Exploring a minibinder against thioredoxin

The target is a thioredoxin from Bdellovibrio sp., possibly one domain of the full protein.

Target sequence: MNIDVTYSICDKCSGLNRVPFNLPDKKSPLCGKCKILLPLHHGINELTVSTLETLSNKSPLPVVVDFWAPWCGPCRSFAPKFIEAASQLKNRIVFGKINTETHPSAGQKFGIKGIPTFILFYHGKEVSRVSGALPLNEFVNWVNQTASN

Starting binder, 84 residues: NFNDENVPSLDEFKSDEAAFEYVLRFTRAVVKDPRLRRRLIRVLRRAMRGEIPGDEVFNAMGGIPNMMRPIHLFGRLVARRAAR

This is the structural model for those sequences.
């Protein structure tokens, strides 16, 4: 009976929105206040540094973020696995990604020393990170183990 | 004067060689430790020759302050060259 949910930050008002995890492929959920589209696709948030910080602080669930770049072969190869992980961990983990090429301050701010890098946040604090394109099962295991702390 | 905020996009360079020279000059200007600077320039040259991929260059340079934009410029350059 329960609807699968996730959380997203409105780019305009910075409001936290509790939304259905997945909608038909042409639709993104709307901000409840501003009525603009939220940056959520396939259950994954497209983040800026600002919305990453806001989401990590306001989300009631742990947030895992993929730090990547379009030119990075392993990053692109991992993208389908990240989508699958989001589906497997829906309702328990909020997923986001941030393009470090278009947001280079993210790389600096979070001390990104290689891509892809994945960081799990809880209540605004980094809990753990892993670098490299792991097999899907190892990635999901890392998220589960990190989130149970 | 080289500033991470003023790095051109790859498409603004007239050639691969011009973009590469820009990254070398940026690296020489920003990386003050001579031993680290020489090592990094060798990594950049190897990547330009197709001997290592751009994400490995990121691994070598990603922790260096004010190098994020030139690292991405170079990563895109290497990826474009590998695709042709």
């Amino acid at each position: 009976m329960n609807i699968d949910v996730t959380y997203s930050i409105c780019d305009k008002c910075s409001g936290l929105n509790r939304v259905p995890f997945n909608l038909p492929d042409k639709k993104s959920p709307l901000c409840g206040k501003c009525k603009i589209l939220l940056p959520l696709h396939h259950g994954i948030n497209e983040l800026t540094v600002s919305t990453l910080e806001t989401l990590s602080n306001k989300s009631p669930l742990p947030v895992v973020v993929d730090f990547w770049a379009p030119w990075c072969g392993p990053c692109r190869s991992f993208a389908p696995k990240f989508i699958e992980a989001a589906s497997q961990l829906k309702n328990r983990i909020v997923f986001g990604k941030i393009n470090t090429e278009t947001h280079p301050s993210a790389g600096q701010k979070f001390g990104i020393k290689g891509i892809p890098t994945f960081i799990l946040f809880y209540h605004g604090k980094e809990v753990s990170r892993v670098s490299g394109a792991l097999p899907l099962n190892e990635f999901v295991n890392w998220v589960n183990q990190t989130a149970s702390n | 004067n080289f500033n991470d905020e003023n790095v051109p996009s790859l498409d603004e360079f007239k050639s691969d060689e011009a973009a590469f020279e820009y990254v070398l000059r940026f690296t020489r200007a920003v990386v003050k430790d001579p031993r680290l600077r020489r090592r990094l320039i060798r990594v950049l040259r190897r990547a330009m020759r197709g001997e290592i991929p751009g994400d490995e260059v990121f691994n070598a340079m990603g922790g260096i302050p004010n190098m994020m934009r030139p690292i991405h410029l170079f990563g895109r350059l290497v990826a474009r060259r590998a695709a042709r």

The site comprises the target's Trp71 loop, nearby Pro74, the stretch from Thr100 to Gln108, and a loop from Ile112 to Ile115. The binder faces it with helices 3 and 4. All structures and binding effects here are computed predictions, not measurements.

Each variant is built on and compared with the baseline, the best design so far. Mutated residues always belong to the binder.

Q: In helix 4, Met68 rests against target Pro104 and Gly107, and Gly75 grazes target Trp71. What do Met68 to Gln and Gly75 to Pro do?

A: They are predicted to weaken binding greatly, leaving no reliable pose. Proline may disrupt the helix, and glutamine may suit the nonpolar contact poorly.

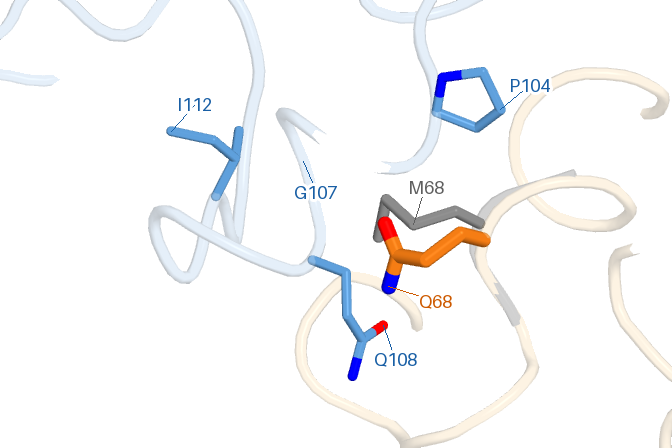
Met68 to Gln, overlaid on the earlier pose near target Pro104 and Gly107, with the old side chain gray, the new orange and target residues blue. Here and below, any dashes link polar atoms that lie close in one sampled model; the text goes by what most predictions agree on, which may be fewer bonds.

Q: In helix 3, Asn59 brushes target Lys113 to Ile115, and Gly62 brushes target Ile112 and Lys113. What about Asn59 to Ser with Gly62 to Ala?

A: This pair is predicted to strengthen binding and becomes the baseline. Ser59 stays peripheral, while Ala62 settles against target Lys113. Its methyl may fill a gap and steady the helix, though neither mutation is tested alone.

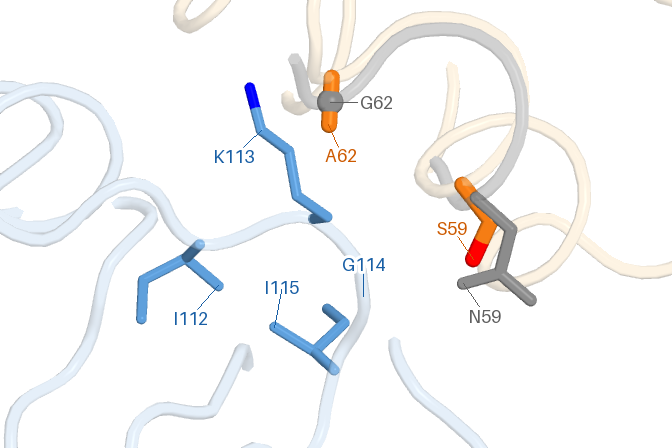
Asn59 to Ser and Gly62 to Ala beside target Ile112 to Ile115.

Q: What happens with Ser9 to Lys, Phe13 to Val and Ile64 to Val, at loop positions without lasting target contact?

A: Predicted binding is about unchanged, so the baseline stays. The new residues also remain off the interface.

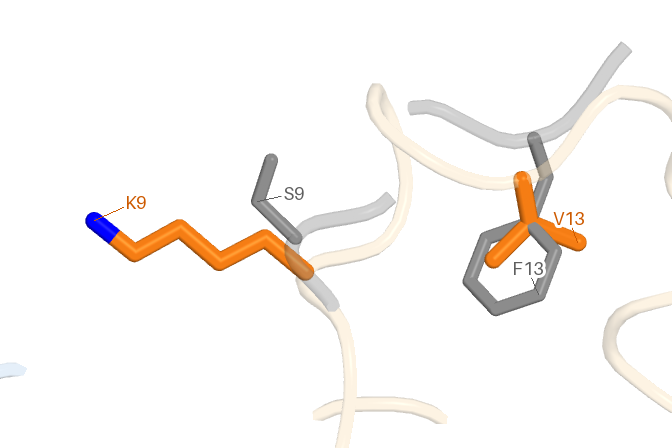
Ser9 to Lys and Phe13 to Val, with no target residue nearby.

Q: Gly54 in helix 3 grazes target Trp71, Phe58 lies against target Trp71 and Ile112 to Ile115, and Met68 meets target Pro104 and Gly107. How do Gly54 to Phe, Phe58 to Tyr and Met68 to His fare?

A: Binding is predicted to weaken sharply. Phe54 reaches target Trp71 and His68 hydrogen-bonds to target Gln108, but Tyr58 loses target Trp71 and Ile115, and binder Asp55 leaves target Pro74. Added bulk may unseat helix 3.

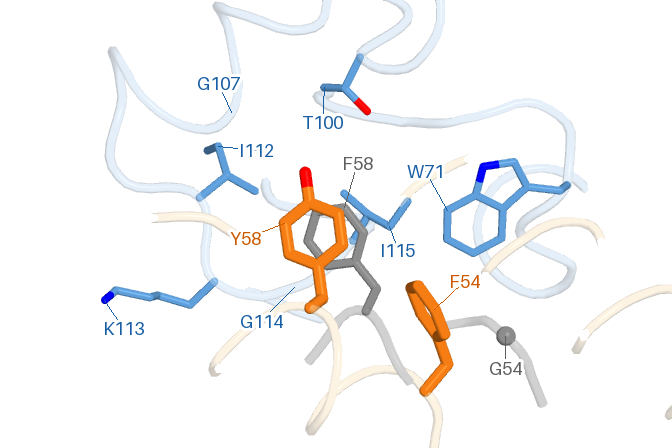
Phe58 to Tyr and Gly54 to Phe near target Trp71 and Ile112 to Ile115.

Q: Do Asn3 to Ser and Phe13 to Val, both in loops away from the target, matter?

A: They make little difference to predicted binding, gain no contacts and are not kept.

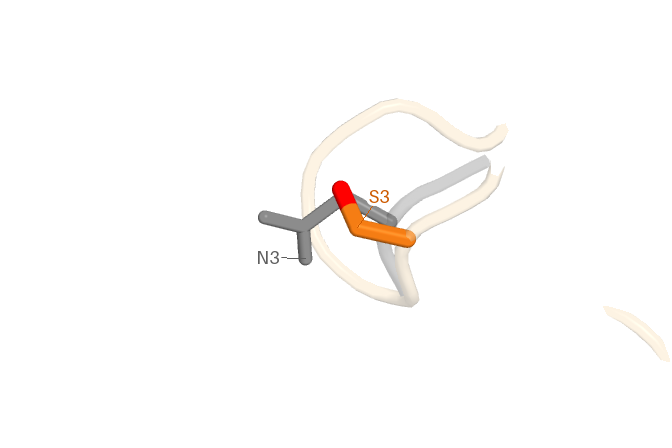
Asn3 to Ser, with no target residue nearby.

Q: Met68 covers target Pro104 and Gly107, while His72 in helix 4 hydrogen-bonds to target Trp71 and Thr100 and touches Glu101. What follows Met68 to Asn with His72 to Phe?

A: The variant is predicted to weaken binding severely, and its placement is uncertain. Phenylalanine keeps a ring but cannot make histidine's hydrogen bonds, one plausible cause.

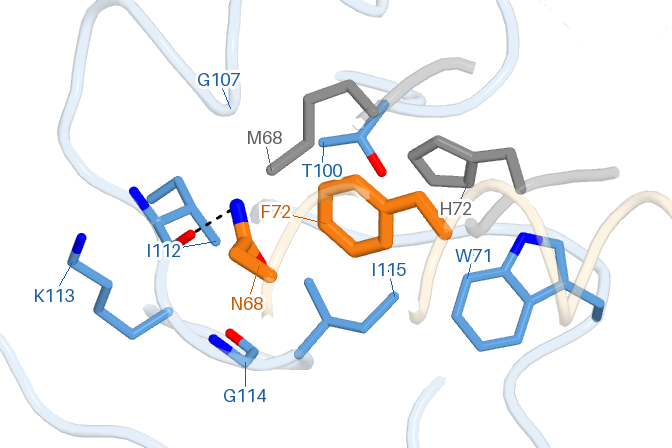
His72 to Phe and Met68 to Asn near target Trp71, Thr100 and Gly107.

Q: Asp55 in helix 3 touches target Pro74, Ser59 skims target Lys113 and Gly114, and His72 bonds to target Trp71 and Thr100. What about Asp55 to Met, Ser59 to Ile and His72 to Asn?

A: Much weaker binding is predicted, with no dependable pose. Asparagine can hydrogen-bond but may lack the histidine ring's reach and shape; the helix 3 mutations could also contribute.

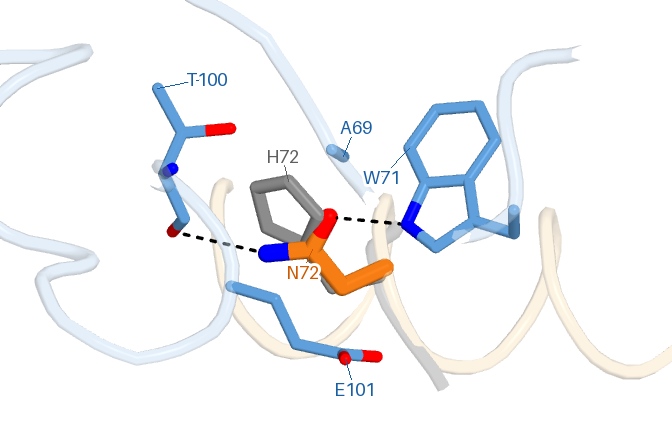
His72 to Asn near target Trp71, Thr100 and Glu101.

Q: In helix 4, Arg69 leans on target Pro104 and Ile71 grazes target Trp71. What do Arg69 to Glu and Ile71 to Met bring?

A: They are predicted to weaken binding considerably. Glu69 still meets target Pro104 and Met71 contacts target Trp71 more fully, so the contacts do not explain it. A negative charge may be unwelcome on the helix facing target Glu101.

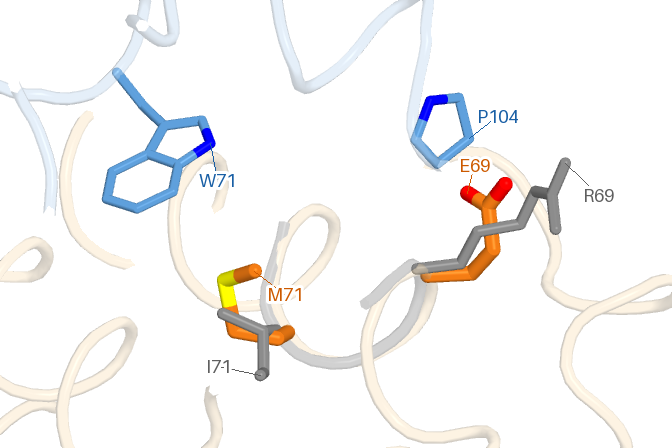
Arg69 to Glu and Ile71 to Met near target Pro104 and Trp71.

Q: Loop residue Pro65 sits off the target, Arg69 meets target Pro104, and Arg76 in helix 4 lies against target Trp71 and salt-bridges to Glu101. How do Pro65 to Ile, Arg69 to Asn and Arg76 to Met perform?

A: Predicted binding weakens greatly. Met76 touches both partners but cannot form the salt bridge, a likely cost. Binder Ala79 also leaves target Trp71, although binder Asn66 gains a backbone hydrogen bond to target Gln108.

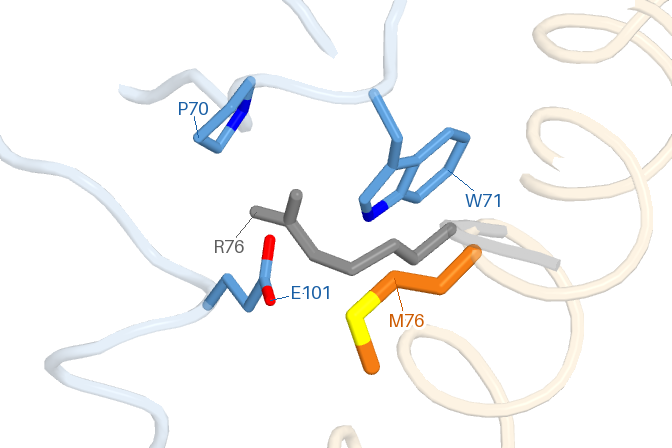
Arg76 to Met near target Trp71 and Glu101.

Q: Neither loop residue Asp4 nor Pro34 in helix 2 engages the target. What comes of Asp4 to Glu and Pro34 to Arg?

A: Binding is predicted to stay about level, and the baseline stands. Both remain off the interface, though binder Arg76 now nestles against target Glu101.

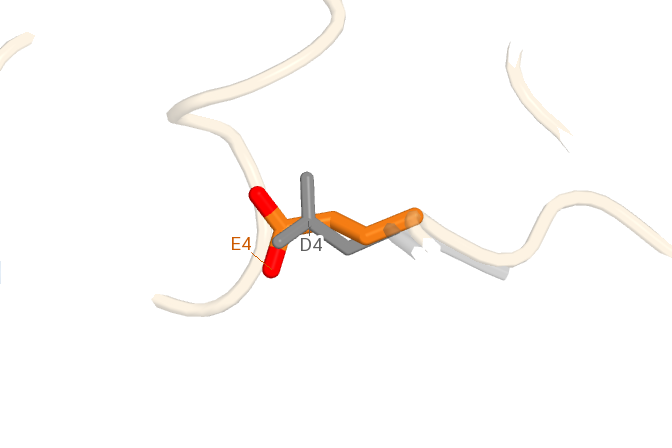
Asp4 to Glu, with no target residue nearby.

Q: Asp55 meets target Pro74, Phe58 spans target Trp71 and Ile112 to Ile115, and His72 bonds to target Trp71 and Thr100. What about Asp55 to Lys, Phe58 to Ile and His72 to Leu?

A: Together they are predicted to weaken binding drastically, and no convincing pose emerges. Removing a broad aromatic face and the histidine's hydrogen bonds probably undermines both helices' contacts.

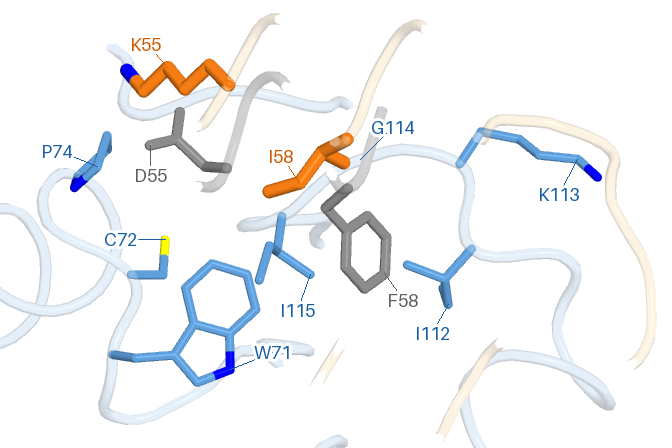
Phe58 to Ile and Asp55 to Lys, overlaid on the earlier pose near target Trp71, Pro74 and Ile115.

Q: In helix 4, Gly75 skims target Trp71 and Ala79 rests on it. What results from Gly75 to Val with Ala79 to Leu?

A: The prediction is far weaker binding. Both new residues contact target Trp71, but binder Asp55, Phe58 and Met68 lose target Pro74, Ile112 and Gly107, respectively. The larger side chains may prop the binder away.

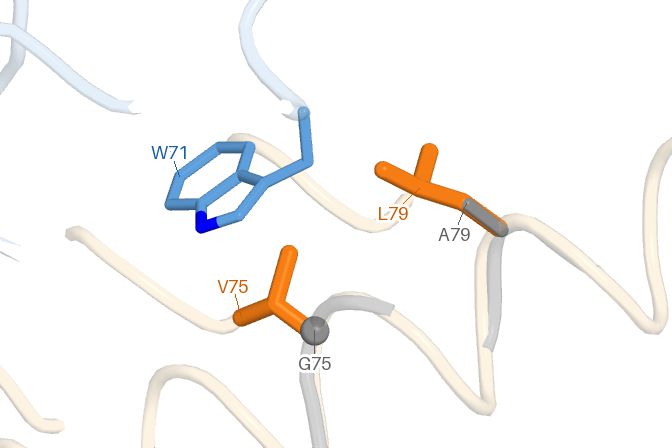
Ala79 to Leu and Gly75 to Val beside target Trp71, with the old binder overlaid on the new pose.

Q: Ala62 touches target Lys113, loop residue Gly63 skims it, and Arg76 meets target Trp71 and Glu101. What do Ala62 to Ser, Gly63 to Ala and Arg76 to Ala do?

A: They are predicted to weaken binding substantially. Contacts with target Lys113 persist, but the salt bridge disappears and binder Asp55 leaves target Pro74. The missing charge pair is again a suspect.

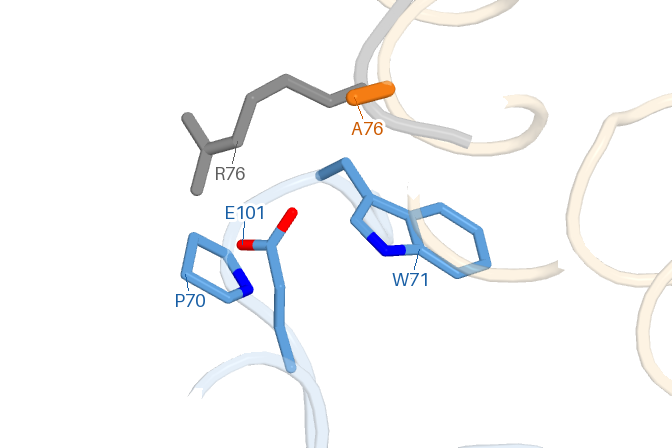
Arg76 to Ala near target Trp71 and Glu101.

Q: Asp55 touches target Pro74, Phe58 covers target Trp71 and Ile112 to Ile115, and Ala62 meets target Lys113. How do Asp55 to Asn, Phe58 to Gln and Ala62 to Gly fare?

A: Binding is predicted to weaken markedly. Asn55 and binder Ser59 gain hydrogen bonds to the backbone of target Ile115 and Lys113, respectively. However, Gln58 keeps only target Gly114 and Ile115, Gly62 loosens its contact, and binder His72 loses a bond to target Thr100. New polar contacts apparently cannot offset these losses.

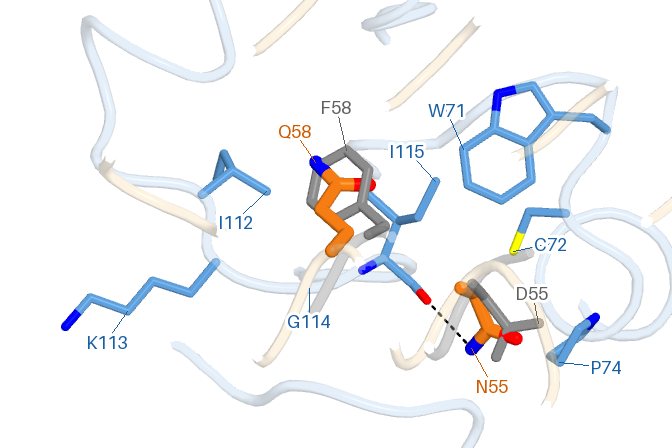
Phe58 to Gln and Asp55 to Asn near target Trp71, Pro74 and Ile115.

Q: With Asp55 against target Pro74 and His72 bonded to target Trp71 and Thr100, what about Asp55 to Glu and His72 to Arg?

A: This variant is predicted to weaken binding greatly and cannot be placed reliably. Both residues stay polar, but may be too long for their sites.

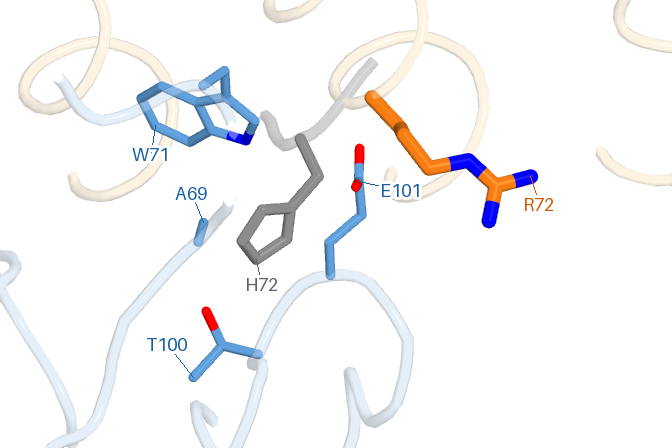
His72 to Arg near target Trp71, Thr100 and Glu101.

Q: Pro34 in helix 2, loop residue Ile64 and Phe74 in helix 4 make no lasting target contact. What follows Pro34 to Arg, Ile64 to Val and Phe74 to Met?

A: The trio is predicted to strengthen binding and becomes the baseline. None engages the target. Binder Arg76 nestles against target Glu101, but that also happened earlier without benefit, so contacts do not explain the gain. Only Met74 is untried before, hinting at an effect within the binder, but it is not isolated.

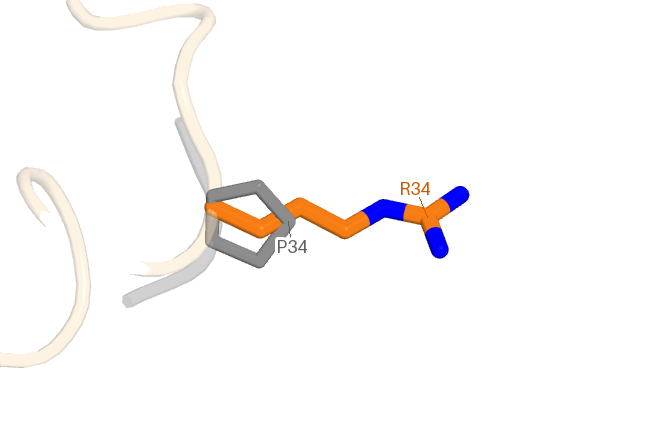
Pro34 to Arg, with no target residue nearby.

Q: Asp55 touches target Pro74, while Gly63 and Gly75 skim target Lys113 and Trp71, respectively. What do Asp55 to Ile, Gly63 to Asn and Gly75 to Glu bring?

A: A steep loss of binding is predicted, with no trustworthy pose. As with proline and valine, there may be too little room at position 75.

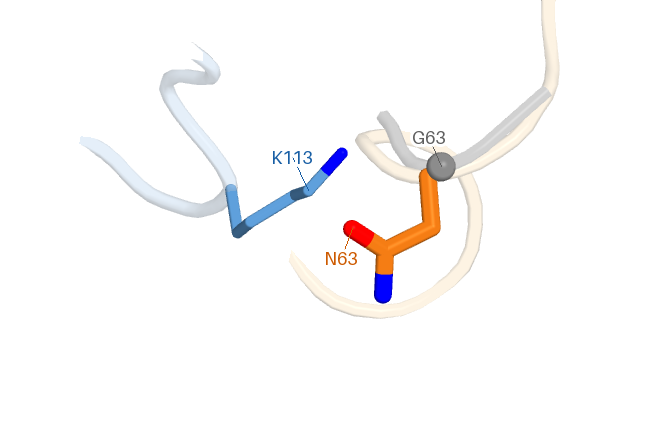
Gly63 to Asn, overlaid on the earlier pose near target Lys113.

Q: Ala62 rests on target Lys113, and Arg76 lies against target Trp71 and pairs with Glu101. What about Ala62 to Tyr with Arg76 to Leu?

A: They are predicted to weaken binding severely, leaving the pose unresolved. Tyrosine may crowd the target loop, and leucine cannot form the salt bridge.

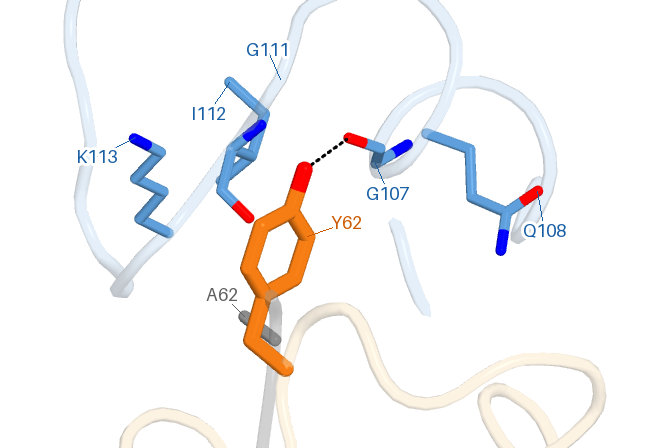
Ala62 to Tyr near target Gln108, Ile112 and Lys113.

The best design carries Pro34 to Arg, Asn59 to Ser, Gly62 to Ala, Ile64 to Val and Phe74 to Met. It is predicted to bind far more strongly than the start, with a confidently modelled interface.

Final sequence: NFNDENVPSLDEFKSDEAAFEYVLRFTRAVVKDRRLRRRLIRVLRRAMRGEIPGDEVFSAMAGVPNMMRPIHLMGRLVARRAAR

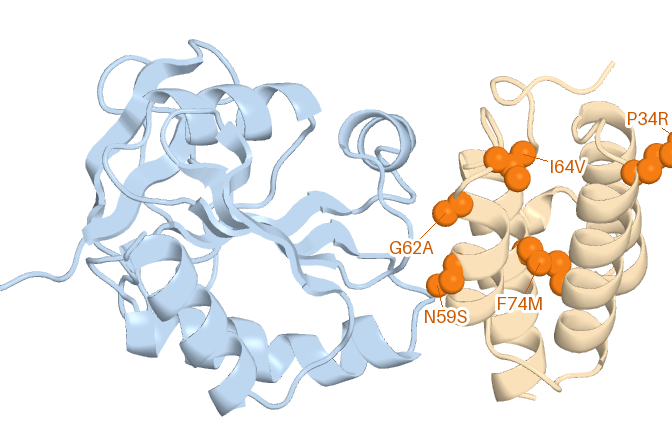
The final complex, with the target pale blue, the binder pale orange and side chains that differ from the start as orange spheres.

Because mutations come in groups, the lessons for single positions are inferences. The predictions favor a binder that surrounds target Trp71, with phenylalanine at 58 also covering the target's Ile112 to Ile115 loop, histidine at 72 hydrogen-bonding to target Trp71 and Thr100, and arginine at 76 pairing with target Glu101. Around these, they favor Asp55 against target Pro74, Met68 against target Gly107, Arg69 against target Pro104, and small residues at 59, 62, 75 and 79. They argue against adding bulk beside target Trp71, removing the arginines or histidine, or trading the aromatic contact for extra hydrogen bonds.